A binder for Immunity protein 8 from Psychrobacter faces a chemically mixed site, where strands and loops present aromatic rings, acidic side chains and exposed backbone. The problem is to cover the rings while giving polar groups partners to replace the water they lose. All structures and binding effects described here come from prediction rather than measurement.

Target sequence: MSIQYISFEDHQSFDGFEFRGGDYFDLNVNLTLGDEKGGDNFYFYITNDYDSSCDEIVIEDYEIYFRKKGVFVMKCFDKQILLDFIKSLIKDKGNNQNPSEVSTDLSEYFHWEFDNYVPYKD

Starting 86-residue minibinder: SIDEYRKRRGKVAKKLEKLFHKALKSENPVEIVEEIFKIASKELPLAEFAVKQVEKLIEELKTASPEEAKEIIEEIAFSIIGAKPQ

The two are predicted to dock like this:
């Protein structure tokens, strides 16, 4: 399970994204996680409105906090630090042997394209 | 089941492979991408997130430069089939 694609806001690629925020930001991050044959789509928001009462460290040595499913906090935006954090989070929380269970495990942290999915008729 | 969806997405990806490559080489990719989206919508119960994303990307494709168009078509592929066109 690895990052196959990452973009910011509407469709700005990782390399092309230039953060221009001021004192406050709330950025949409889009991910495709899987392998070269295909992956699942996820998204979340990264913001800087830190709240020590509910924001918690989830990966040691990263100053990126988890607030709730789909919301992370980073006091100063840095896209490379965010990318490295996502890789570490996937490695730590996404190591299930069953591929469908890996995405379910990661859906506790990211919004998943199959959240509330109604199975199509076979 | 979601596993059945993933298997069907793989089959749809193979079906759409030539159309994606045609779109990547075309000077006028919008009609080709609209056909891709139509086929995908019939073959897969696309998530609402994917539908909204692809609709937005098609609108942006209408005014895109050739270099921007390649990036947009790739993002459409990730949204529909979860993979880069092969």
């Amino acid at each position: 399970m690895s990052i196959q694609y990452i973009s910011f806001e509407d469709h700005q690629s990782f390399d092309g994204f230039e953060f221009r925020g001021g004192d406050y930001f709330d950025l949409n991050v889009n991910l495709t996680l899987g392998d070269e044959k295909g992956g699942d789509n996820f998204y979340f928001y990264i913001t800087n409105d830190y709240d020590s009462s509910c924001d918690e460290i989830v990966i040691e040595d990263y100053e990126i906090y988890f607030r709730k499913k789909g919301v992370f906090v980073m006091k100063c935006f840095d896209k490379q630090i965010l990318l490295d954090f996502i890789k570490s989070l996937i490695k730590d929380k996404g190591n299930n042997q069953n591929p469908s269970e890996v995405s379910t495990d990661l859906s506790e942290y990211f919004h998943w394209e199959f959240d509330n999915y109604v199975p199509y008729k076979d | 089941s979601i596993d059945e969806y993933r298997k069907r997405r793989g089959k749809v990806a193979k079906k759409l492979e030539k159309l994606f490559h045609k779109a990547l080489k075309s000077e006028n990719p919008v009609e080709i991408v609209e056909e891709i989206f139509k086929i995908a919508s019939k073959e897969l119960p696309l998530a609402e997130f994917a539908v909204k994303q692809v609709e937005k990307l098609i609108e942006e494709l209408k005014t895109a430069s050739p270099e921007e168009a390649k990036e947009i078509i790739e993002e459409i592929a990730f949204s529909i089939i979860g993979a880069k066109p092969q």

Each candidate is made from, and compared with, the best design so far, called the template.

## Candidate 1

How does D3L/F78L, in helices 1 and 4, fare?

Result: It is inferior by the score, with no reliable binding pose. Binder Asp3 only grazes target Ser100, whereas Phe78 rests against target Gln4, Tyr5 and Thr32. Losing that flat ring is the likelier cost, though neither swap is tested alone.

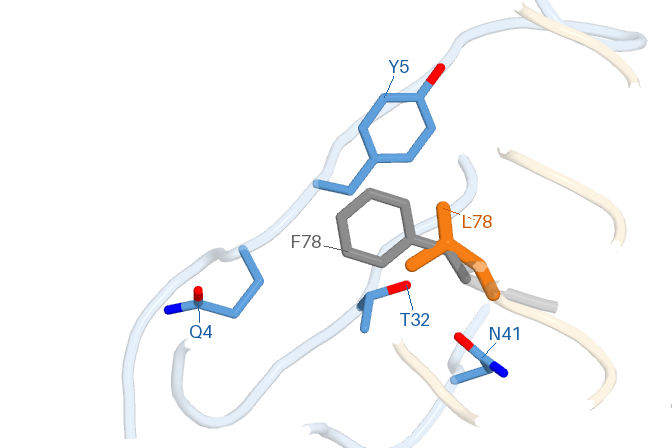
F78L near target Gln4, Tyr5 and Thr32, with the old side chain gray, the new one orange and target residues blue. Throughout, dashed lines are the polar contacts of just the one model drawn; only those that persist from model to model count as bonds in the text.

## Candidate 2

What does the loop swap G82T do?

Result: It is computed to be unfavorable. Binder Gly82 hydrogen-bonds to target Gly39, backbone to backbone, and the variant cannot be placed with confidence. So close an approach probably leaves little room for a side chain.

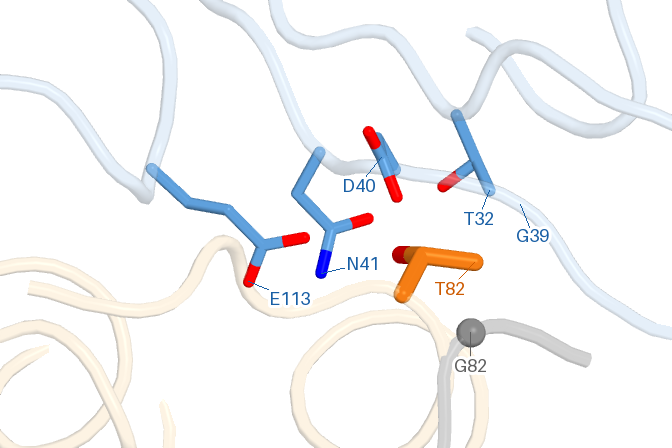
G82T overlaid on the template's pose, near target Gly39 and Asp40.

## Candidate 3

What follows from Y5A in helix 1?

Result: The swap is computed to be favorable and enters the template. Binder Ala5 meets target Phe114 and Tyr117, as the tyrosine does. Elsewhere, binder Ala47 and Phe49 gain contact with target Glu113, and binder Ser79 bonds through its backbone to target Asn41. Binder Pro45 leaves target Tyr120, and binder Glu60 no longer lies near the similarly charged target Asp10. The smaller residue may let the whole binder settle differently.

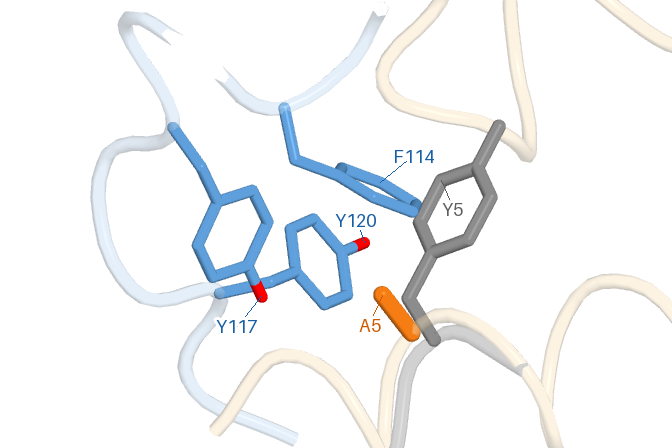
Binder Y5A beside target Phe114, Tyr117 and Tyr120.

## Candidate 4

How do the loop swaps P45K/A83R compare?

Result: Superior by the score, both are kept. Binder Pro45 leans on target Tyr117, while Lys45 hydrogen-bonds to the backbone of target Val118 and Pro119, lies against Tyr120 and bonds to it through its own backbone. Binder Arg83 meets target Gly38, which alanine only brushes. Lysine's reach and amino group plausibly suit the exposed loop backbone, but either swap may contribute.

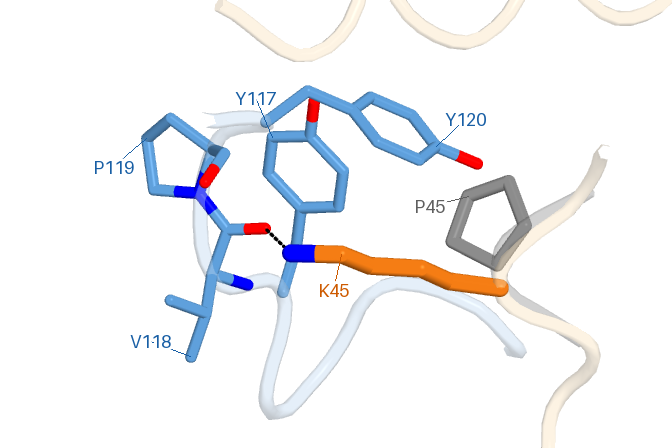
P45K beside target Val118, Pro119 and Tyr120.

## Candidate 5

What is the effect of D3Q/L44Y?

Result: It is computed to be strongly unfavorable, and no dependable pose emerges. In the template, binder Asp3 now hydrogen-bonds to target Ser100, and binder loop residue Leu44 skims target Tyr120. A disturbed bond or a crowded loop could be responsible.

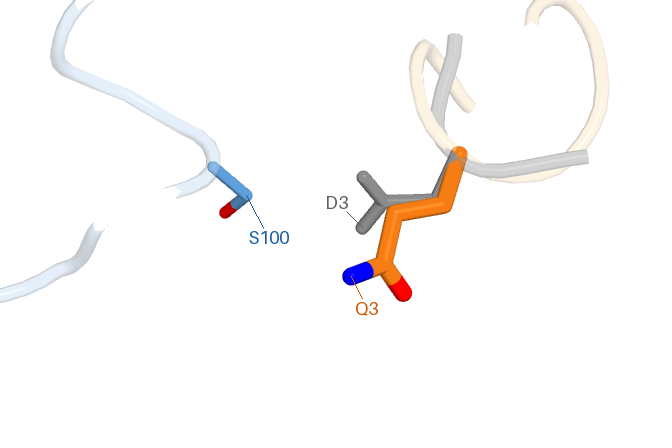
D3Q beside target Ser100.

## Candidate 6

Where does E17D/E60K, in helices 1 and 3, rank?

Result: It is superior by the score and becomes the template. Binder Glu60 rests on target His11, whereas Lys60 donates a hydrogen bond to the backbone of target Asp10, which a carboxylate cannot do. Binder position 17 has no lasting contact in either form, so the lysine seems the likelier contributor.

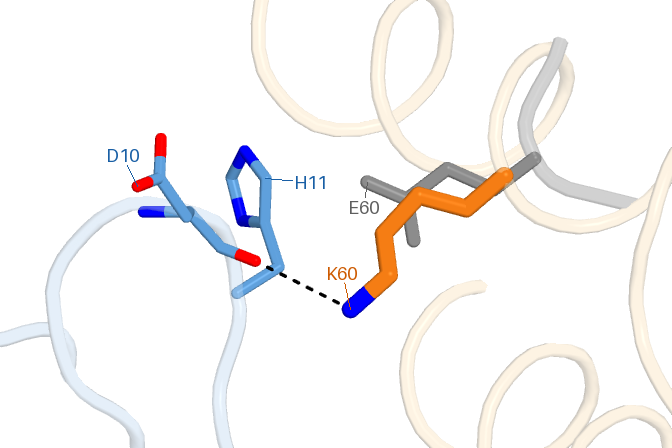
E60K beside target Asp10 and His11.

## Candidate 7

What happens with I2N/G82Y?

Result: This pair is far inferior by the score, and its placement is uncertain. Binder Ile2, in helix 1, nestles against target Trp112, Phe114 and Tyr117. Polar asparagine probably suits those rings poorly, while tyrosine may obstruct the backbone approach to target Gly39.

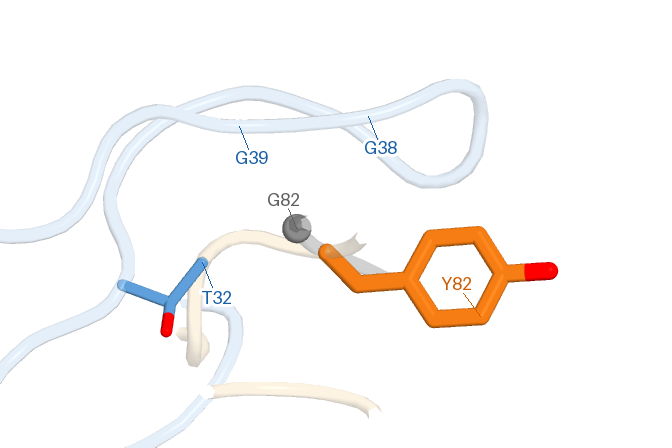
G82Y overlaid on the template's pose, near target Thr32, Gly38 and Gly39.

## Candidate 8

How does R6M/F78K perform?

Result: It is computed to be highly unfavorable, with no trustworthy pose. Binder Arg6, in helix 1, touches target Phe114 and forms a salt bridge with Asp40 that methionine cannot make. Lysine at binder position 78 replaces a ring against the target's strands with a flexible, charged chain. Both losses may matter.

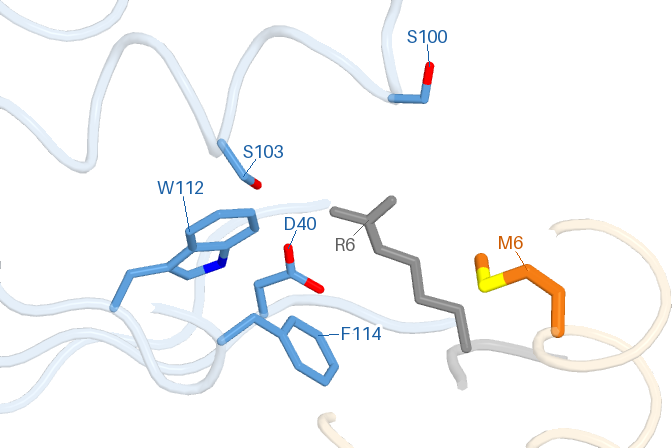
R6M overlaid on the template's pose, near target Asp40 and Phe114.

## Candidate 9

What comes of R6E/K56A?

Result: By the score it is much inferior, and the pose is unresolved. Glutamate at binder position 6 would face target Asp40 with a like charge, suggesting repulsion. Shortening binder Lys56, which lies against target His11 from helix 3, has an unknown share.

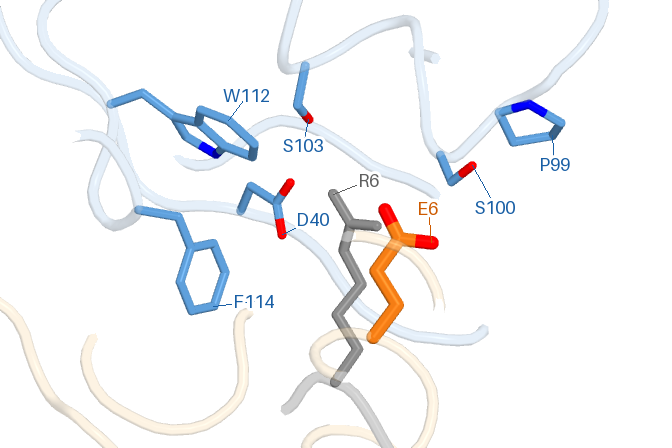
R6E near target Asp40, Trp112 and Phe114.

## Candidate 10

Which way does S1A/L57K move the design?

Result: It is computed to be unfavorable. Binder Ser1 bonds through its backbone to target Tyr117, while Ala1 touches target Pro119 instead. In helix 3, binder Leu57 sits against target His11, which Lys57 hardly reaches. Binder Glu75 also loses its hydrogen bond to target Ser7, so several small losses may add up.

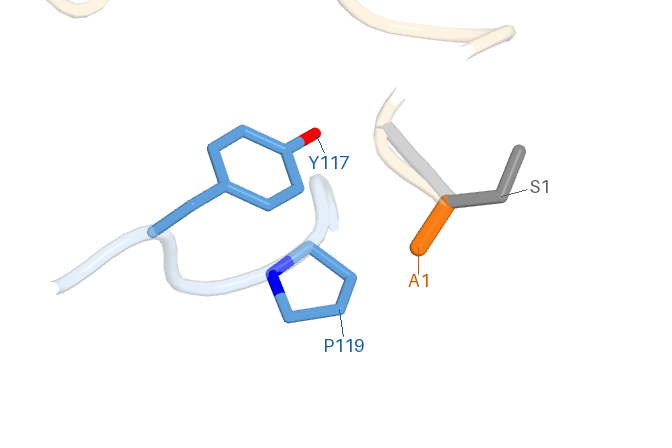
S1A beside target Tyr117 and Pro119.

## Candidate 11

What does Q53N/K56E do in helix 3?

Result: The pair is computed to be favorable and is carried forward. Both positions stay against target His11 and add hydrogen bonds, binder Asn53 to target Asn30 and binder Glu56 to the histidine. Binder Lys60 also gains a bond to that histidine's backbone. Better-matched donors and acceptors probably explain the gain, which cannot be assigned to either swap.

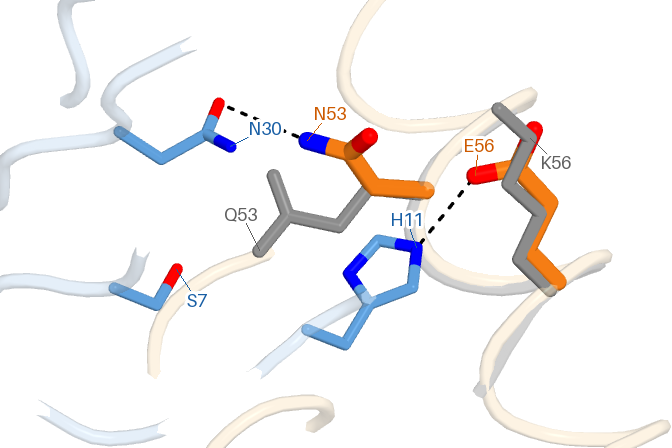
Q53N/K56E near target Ser7, His11 and Asn30.

## Candidate 12

How does I2H/K45Y compare?

Result: It is far inferior by the score and lacks a credible pose. Histidine is more polar than binder Ile2 and may fit the target's aromatic cluster less well. Tyrosine is also unlikely to reproduce the bonds from binder Lys45 to target Val118 and Pro119.

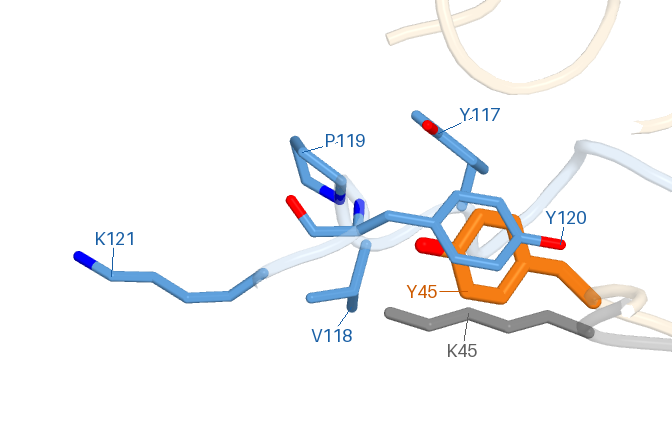
K45Y overlaid on the template's pose, near target Val118, Pro119 and Tyr120.

## Candidate 13

What is the outcome of K45E/F49P?

Result: It is inferior by the score. Binder Glu45 still touches target Tyr120 but lacks the lysine's hydrogen bonds. Binder Phe49 spans target Asn41, Phe42, Tyr43, Trp112 and Glu113, whereas proline reaches only Tyr43 and may strain helix 3. Binder Asn53 also loses its bond to target Asn30. Renewed contact between binder Arg83 and target Gly38 apparently does not compensate.

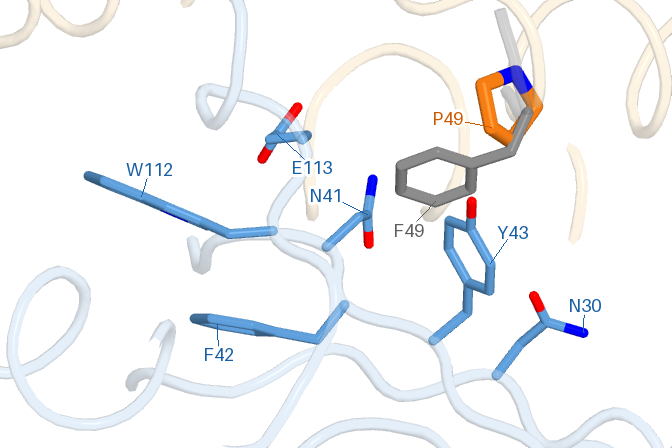
F49P near target Phe42, Tyr43 and Trp112.

## Candidate 14

How does I2Y/R8N, in helix 1, fare?

Result: The combination is computed to be very unfavorable, leaving the pose in doubt. Binder Arg8 lies along target Tyr120 and pairs with Asp122, a salt bridge unavailable to short, neutral asparagine. Tyrosine may also be too bulky for the place binder Ile2 occupies.

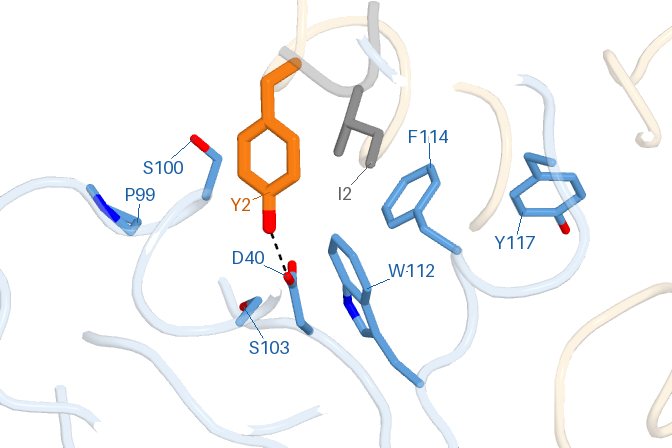
I2Y near target Trp112, Phe114 and Tyr117.

## Candidate 15

What does F49N do alone?

Result: It is computed to be strongly unfavorable. Of the phenylalanine's partners, binder Asn49 retains only target Tyr43. Binder Lys60 stops packing against target His11, and binder Glu75 loses its bond to target Ser7, although binder Arg9 and Arg83 gain contact with target Phe114 and Gly38, respectively. This single swap shows that position 49 matters, probably because a large nonpolar ring bridges the target's strand and loop.

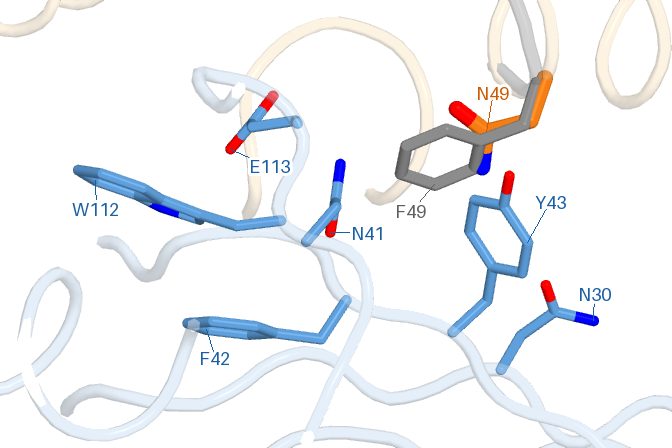
F49N near target Asn41, Tyr43 and Glu113.

## Candidate 16

Where does I2M/R83T rank?

Result: Much inferior by the score, it has no convincing pose. Binder Arg83 only skirts target Glu36, Lys37 and Gly38, so suspicion falls on binder position 2. Methionine is also nonpolar, which suggests, without proving, that isoleucine's branched shape counts.

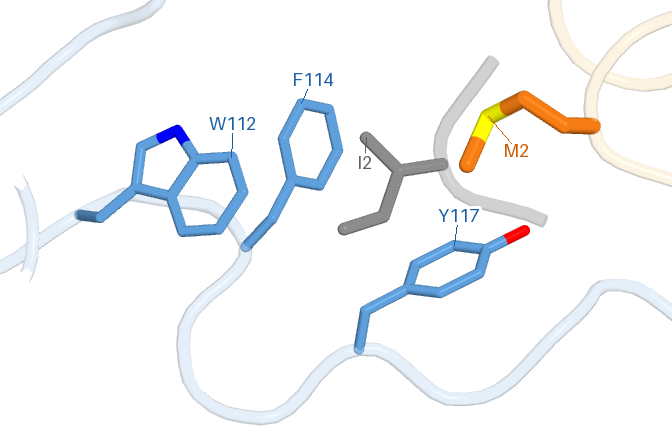
I2M overlaid on the template's pose, near target Trp112, Phe114 and Tyr117.

## Candidate 17

What follows from E75A/F78H in helix 4?

Result: It is about level by the score, and the template stays. Binder His78 keeps contact with target Gln4 and Tyr5 and its backbone bond to Asn41, losing Thr32, so another flat ring seems acceptable. Binder Ala75 touches only target Tyr5, giving up glutamate's hydrogen bonds to target Tyr5, Ser7 and His11. Binder Lys60 loses its bond to that histidine too. The contacts do not explain why these losses cost so little.

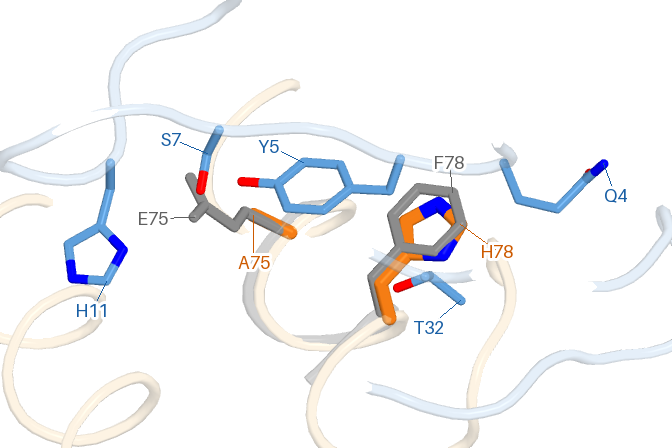
E75A/F78H near target Gln4, Tyr5, Ser7 and His11.

## The final template

Candidate 11 is the best overall, carrying Y5A/E17D/P45K/Q53N/K56E/E60K/A83R. It is far superior to the start by the score, and its interface is predicted with confidence.

Final sequence: SIDEARKRRGKVAKKLDKLFHKALKSENPVEIVEEIFKIASKELKLAEFAVKNVEELIEKLKTASPEEAKEIIEEIAFSIIGRKPQ

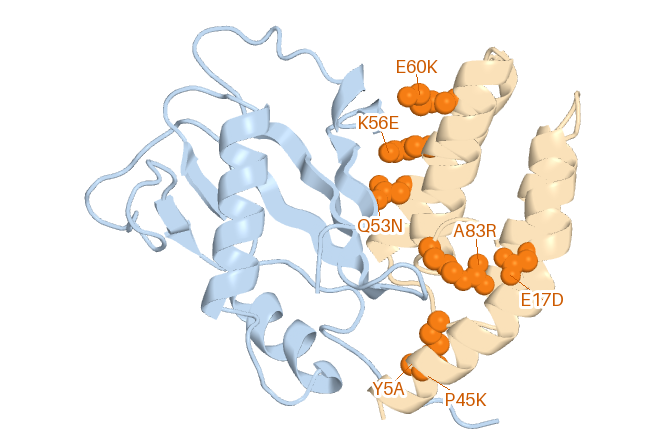
The final complex, with the target pale blue, the binder pale orange and side chains that differ from the start as orange spheres.

## What this target wants

The predictions favor nonpolar side chains of the right shape: binder Ile2 and a small Ala5 against the target's aromatic loop, Phe49 between strand and loop, and a flat ring at 78. Around them, they favor binder Arg6, Arg8 and Arg9 facing acidic residues, Lys45 bonding to loop backbone, and Asn53, Glu56 and Lys60 hydrogen-bonding around target His11, with binder Leu57 packed alongside. The bonds from binder Glu75 appear more dispensable.

Single swaps argue against a small polar residue at binder position 49, a bulky one at 5, and added bulk at Gly82. Paired swaps, less decisively, argue against replacing binder Ile2 or removing positive charge at 6, 8 or 45.